Engineer: The target is an SCP2 domain-containing protein from Alcaligenaceae, possibly just one domain of it. The site is mostly helical, with some strand and loop residues.

The target sequence is: MIDIQESLAQLPERFNKKLYFVQHAKRLNTRFLLVSGDASYRIQILEGKVAAVQTGPFIMGEWDFCIRADEDTWQIFWSPAPPPGYHDVMALSKARRMSIQGNIYPFMSNLLYFKELLSTVRHPGATK

The starting minibinder, 63 residues long, is: SLEEIEKEIYEILEEAFGLAKEESSELQSIFREFNEIESTEENFIYYKEKLEKILEKLEKENQ

Computed backbone of the complex, before any changes:
């Protein structure tokens, strides 16, 4: 089990050094919500970098899209060796274990970027 | 197989979203419809063909 809040807070440090993804997403500016059960986190992307990670709840906040699942689904997704179908956000979405809601244009037009962003949460030392 | 058709559908969706010059309510609606339908070969073929036509239109618009 990972500490989701702590792991997401490390995204600016851990993801922004992945220069290939940052450089190829310089036109990407979005805010999205990651929802794990009752907990929510807003992640702001500015010019391909993670600029902020904020813990909810959000009363007046804005975001373009959200990625919603229960905590158990996120924990399996972020485990070191997820079962078939749990390692891929699109597979989880089709299986109704995860839901992608709102304006999905930034997400769908940058799929490799977001897959790498989310995989960065897998902390090698935290789950082994 | 259903997994192969599903993979093809997401590849077409990704390419279509990338070719759209602005946010496309049509593509977003199709994505939501596909996520909500029953996973059958008939349904997946229907959406694959629908998406292939949209992709062809987008490719012509970007010529």
């Amino acid at each position: 089990m990972i500490d989701i809040q702590e792991s997401l807070a490390q995204l600016p440090e851990r993801f922004n050094k992945k220069l290939y993804f940052v450089q190829h997403a310089k036109r990407l500016n979005t805010r999205f919500l990651l929802v794990s059960g009752d907990a929510s986190y807003r992640i702001q992307i500015l010019e391909g970098k993670v600029a902020a990670v904020q813990t909810g709840p959000f009363i007046m906040g804005e975001w373009d899209f959200c990625i919603r699942a229960d905590e158990d689904t996120w924990q399996i997704f972020w485990s070191p060796a997820p079962p078939p179908g749990y390692h891929d956000v699109m597979a989880l979405s089709k299986a109704r274990r995860m839901s992608i809601q709102g304006n999905i244009y930034p997400f769908m037009s940058n799929l490799l970027y977001f897959k790498e962003l989310l995989s960065t949460v897998r902390h090698p030392g935290a789950t082994k | 197989s259903l997994e192969e058709i599903e993979k093809e559908i997401y590849e077409i969706l990704e390419e279509a979203f990338g070719l759209a010059k602005e946010e496309s309510s049509e593509l977003q609606s199709i994505f939501r419809e596909f996520n909500e339908i029953e996973s059958t070969e008939e349904n997946f073929i229907y959406y694959k063909e629908k998406l292939e036509k949209i992709l062809e239109k987008l490719e012509k618009e970007n010529q």

Analyst: All structures and outcomes here are computed rather than measured, with each effect judged by comparing predicted interfaces. Each variant is set against the parent, the best design so far.

Engineer: Binder loop residue E23 hydrogen-bonds to target N103 and rests against Y105. Is E23H deleterious to binding?

Analyst: No, it is predicted to be neutral, so the parent stays. Histidine keeps both interactions and also leans on N103, apparently filling the same role.

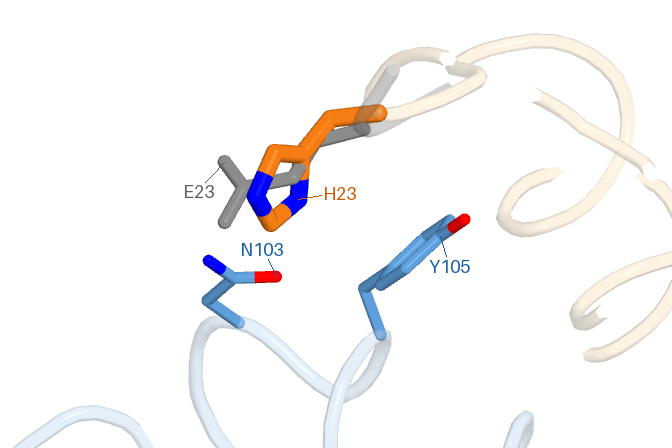
E23H beside target N103 and Y105, with the old side chain gray, the new one orange and target residues blue. These views use one predicted model apiece and draw its polar contacts as dashes; some don't hold up in repeat predictions, and the text doesn't count them.

Engineer: E36, in binder helix 2, only grazes target R96. What happens to binding in the E36A variant?

Analyst: Predicted binding goes up, and this becomes the parent. The A36 backbone hydrogen-bonds to R96, perhaps because a smaller side chain allows a closer approach.

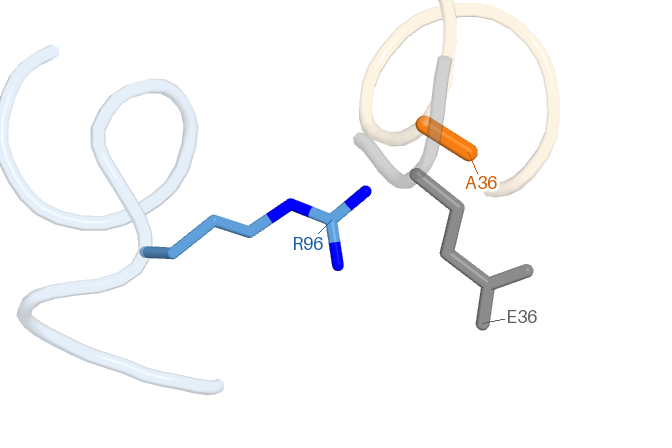
E36A beside target R96.

Engineer: Binder loop residue S24 brushes target Y105. Is S24T worth synthesizing for tighter binding?

Analyst: No, it is predicted to bind worse. There is no reliable pose, so contacts cannot explain why.

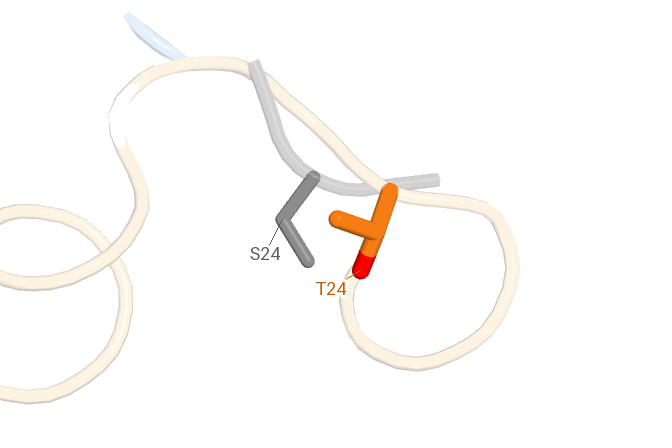
S24T, with no target residue near enough to draw.

Engineer: Binder loop residue K21 has no stable contact, while N35 in helix 2 hydrogen-bonds to target S93. Is K21Y with N35H deleterious?

Analyst: Yes, the pair is predicted to be deleterious, and its placement is uncertain. Disturbing the S93 bond could matter, but neither substitution can be blamed alone.

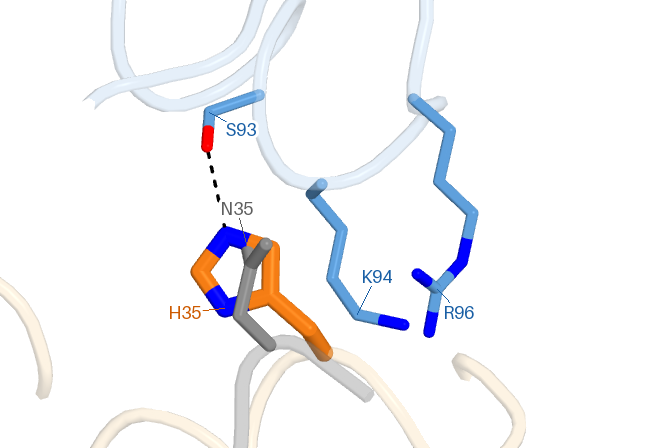
N35H beside target S93, K94 and R96.

Engineer: F17, in binder helix 1, nestles against target I104, Y105, M108 and S109. What happens with F17L?

Analyst: Binding is expected to go down. No trustworthy pose emerges, but leucine may cover this largely nonpolar patch less fully than the ring does.

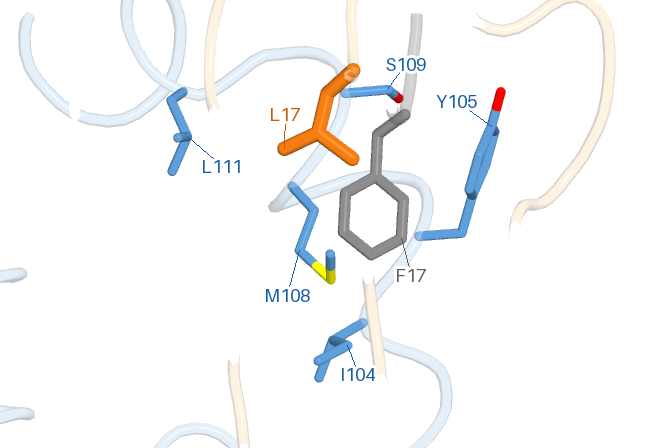
F17L among target I104, Y105, M108, S109 and L111.

Engineer: F44, in binder helix 3, lies against target K94. Is F44N worth making?

Analyst: Yes, it is predicted to bind better and becomes the parent. N44 has no lasting target contact. Target K94 loses its hydrogen bond to binder S39 and gains one to the F34 backbone, so removing the ring may let the lysine settle more favorably.

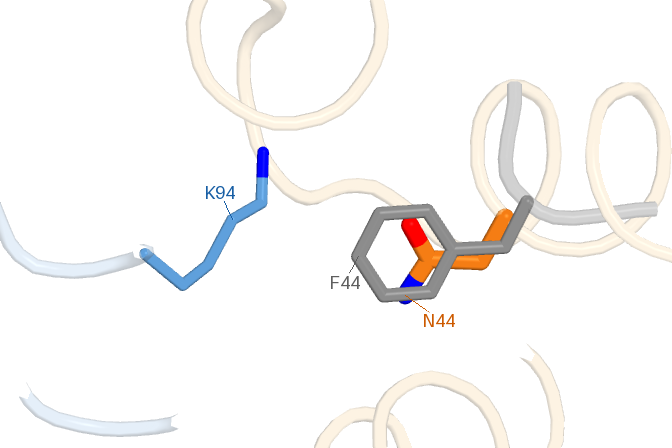
F44N beside target K94.

Engineer: Binder loop residue I37 hydrogen-bonds to target K94 through its backbone. Does I37M harm binding?

Analyst: No, the prediction is neutral, and I37 stays. Methionine keeps the bond, which plausibly depends little on the side chain.

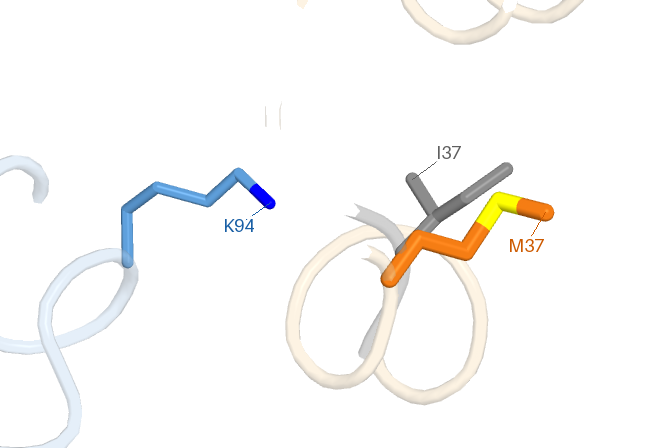
I37M beside target K94.

Engineer: Binder E23 now touches target N103 and Y105, still hydrogen-bonding to N103. What happens with E23L?

Analyst: Modelled binding goes down. Leucine touches N103, but its side chain cannot hydrogen-bond, and the Y105 contact disappears. Binder Q28 also loses its N103 bond. Histidine preserves these interactions, which may explain the difference.

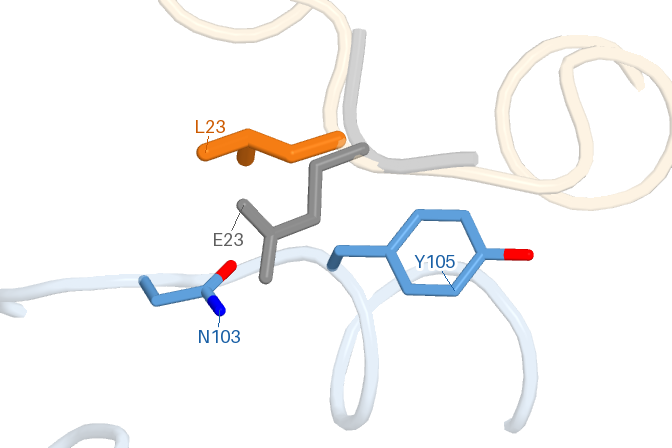
E23L beside target N103 and Y105.

Engineer: Back at binder F17, which covers target I104, Y105, M108 and S109, is F17E worth synthesizing?

Analyst: No, it is predicted to bind far worse. The pose is unresolved, but burying a charge in place of an aromatic ring is probably costly.

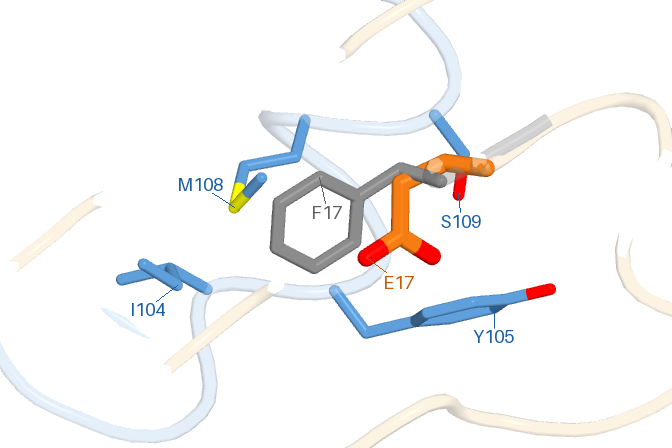
F17E among target I104, Y105, M108 and S109.

Engineer: E6, in binder helix 1, touches target K94, and loop residue A20 has no consistent contact in this parent. Is E6D with A20R deleterious?

Analyst: Yes, computed binding weakens. D6 still touches K94, and the R20 backbone hydrogen-bonds to target Y105, so the contacts neither explain the loss nor single out a substitution.

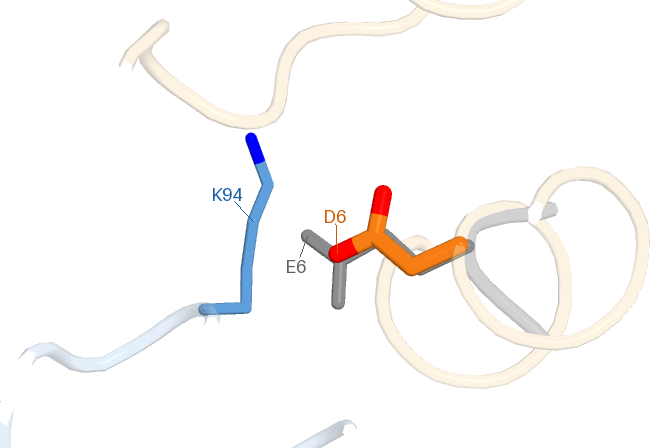
E6D beside target K94.

Engineer: R32, in binder helix 2, hydrogen-bonds to the backbone of target G102. What happens with R32E?

Analyst: Binding is predicted to fall. E32 makes no stable contact, while binder Q28 trades its bond with target N103 for one with the G102 backbone. Arginine probably donates a hydrogen bond to a carbonyl here, which glutamate's side chain cannot do.

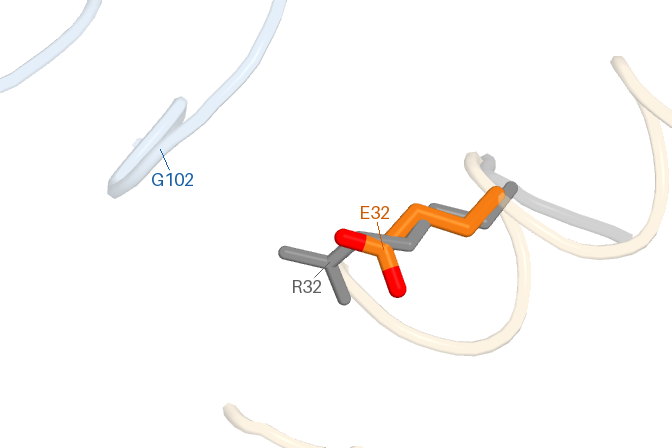
R32E beside target G102.

Engineer: E14, in binder helix 1, touches target L111. Q28, in helix 2, rests on target I104 and hydrogen-bonds to its backbone and to N103. Is E14F with Q28V worth making?

Analyst: Yes, predicted binding improves, and both enter the parent. F14 spreads across target S109, N110, L111 and L112, while V28 meets I104 and Y105. The binder's S24 backbone gains a bond to Y105, and E23 loses its bond to N103. Added nonpolar contact may outweigh the lost hydrogen bonds, though each substitution's share is unknown.

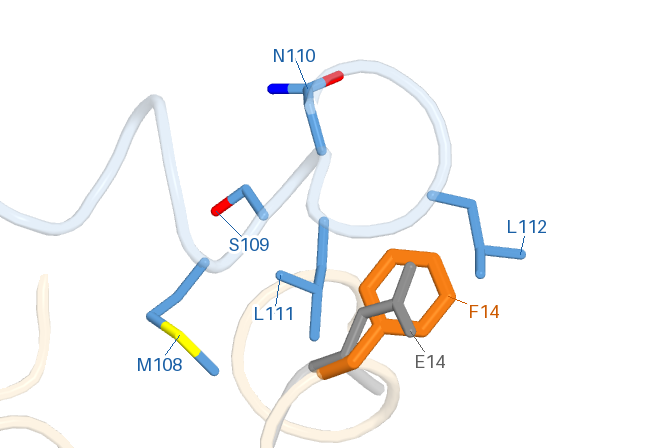
E14F beside target M108, S109, N110, L111 and L112.

Engineer: E11, in binder helix 1, has no persistent contact with the target. Is E11M deleterious?

Analyst: No, it is predicted to be advantageous and is carried forward. Methionine reaches target L112, probably extending the hydrophobic surface of binder F14, one helical turn away.

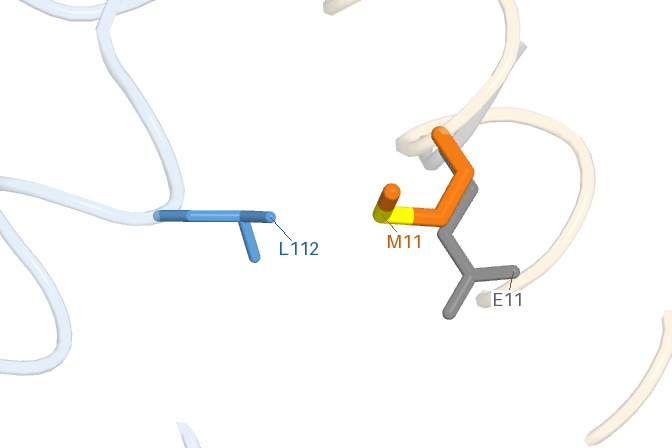
E11M beside target L112.

Engineer: Binder F14 spans target S109 through L112, and the I37 backbone bonds to target K94. What happens with F14N plus I37V?

Analyst: Expected binding drops. V37 keeps the backbone bond. N14 touches target L111 and hydrogen-bonds to the backbones of M108 and S109, but leaves N110 and L112. Losing the ring is a plausible cause, though the pair does not isolate it.

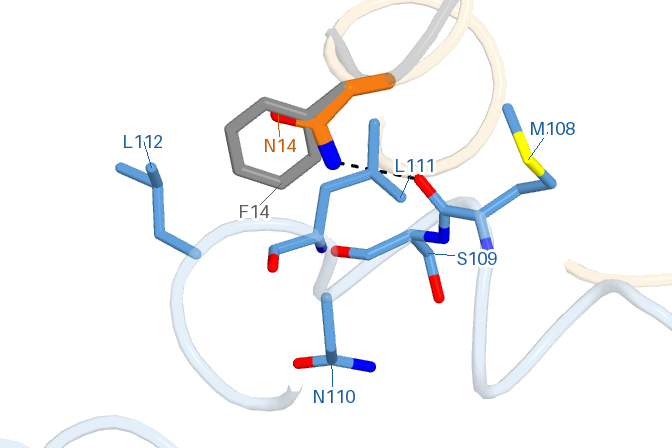
F14N beside target M108, S109, N110, L111 and L112.

Engineer: F17H puts a different binder ring where phenylalanine meets target I104, Y105, M108 and S109. Is it worth synthesizing?

Analyst: No, predicted binding is far worse, with no dependable pose. Together with leucine and glutamate, this suggests the patch needs both size and hydrophobicity, which a small polar ring lacks.

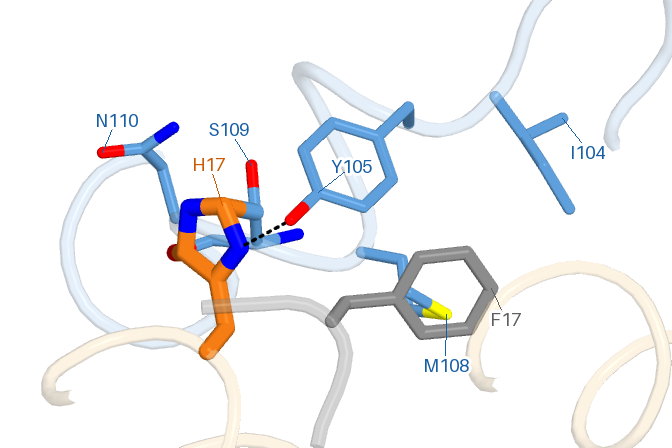
F17H among target I104, Y105, M108, S109 and N110.

Engineer: In this parent, binder E23 touches only target Y105. Does E23P hurt binding?

Analyst: No, it is computed to be neutral, so E23 stays. Proline keeps the Y105 contact, and unlike leucine in the earlier parent, it has no N103 bond to lose, which may be why it is tolerated.

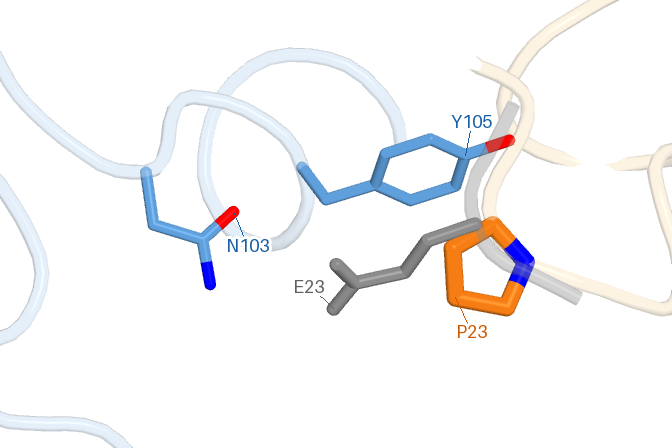
E23P beside target N103 and Y105.

Engineer: Binder F14 still covers target S109 through L112. What happens with F14Q alone?

Analyst: Predicted binding falls sharply. Glutamine touches S109 and L111 and hydrogen-bonds to the backbones of L111 and L112. Binder L13 gains contact with target M108, and N35 bonds to the target's K94 backbone. However, binder M11 loses L112, and both S24 and V28 lose Y105. The ring seems to support neighboring contacts in a way the new hydrogen bonds do not.

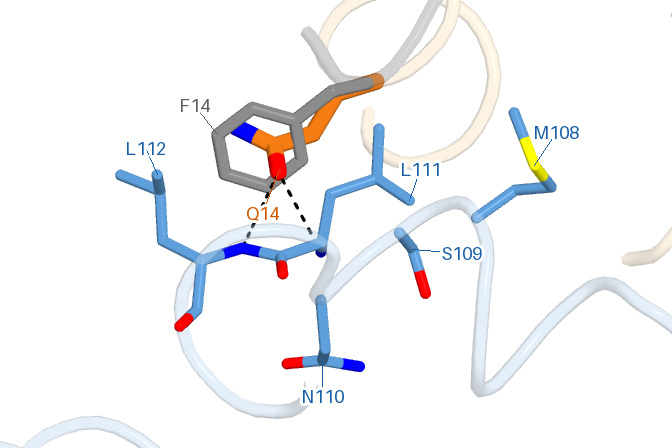
F14Q beside target M108, S109, N110, L111 and L112.

Engineer: Which design comes out best?

Analyst: The one carrying E11M, E14F, Q28V, E36A and F44N. It is predicted to bind far better than the start, with a confidently modelled interface.

Its sequence is: SLEEIEKEIYMILFEAFGLAKEESSELVSIFREFNAIESTEENNIYYKEKLEKILEKLEKENQ

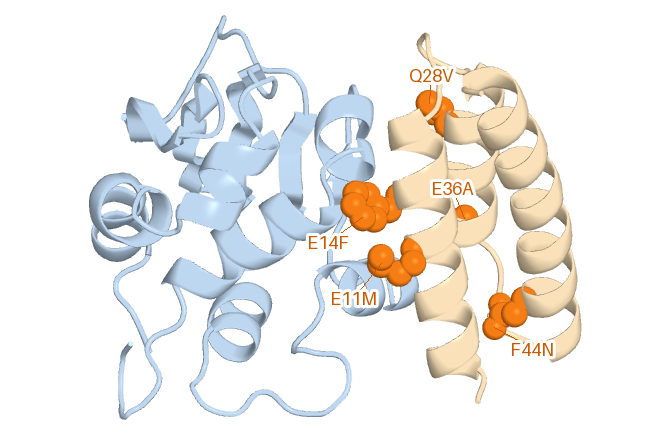
The final complex, with the target pale blue, the binder pale orange and side chains that differ from the start as orange spheres.

Engineer: What does this target want from a binder?

Analyst: The predictions favor hydrophobic coverage of the target from I104 to L112. That means phenylalanine at binder positions 14 and 17, methionine at 11 and, at least alongside F14, valine at 28. Binder Y10 and F31 cover target M90, though no variant tests them.

Polar contacts hold the other side. Binder R32 bonds to the target backbone at I100 and G102, N35 bonds to target S93, and the F34 and I37 backbones engage target K94. Alanine is favored over glutamate at binder position 36, and asparagine over phenylalanine at 44. Position 37 tolerates methionine, and 23 tolerates substitutions that preserve its contacts.

The predictions argue against polar side chains at 14, smaller or polar ones at 17, charge reversal at 32 and threonine at 24.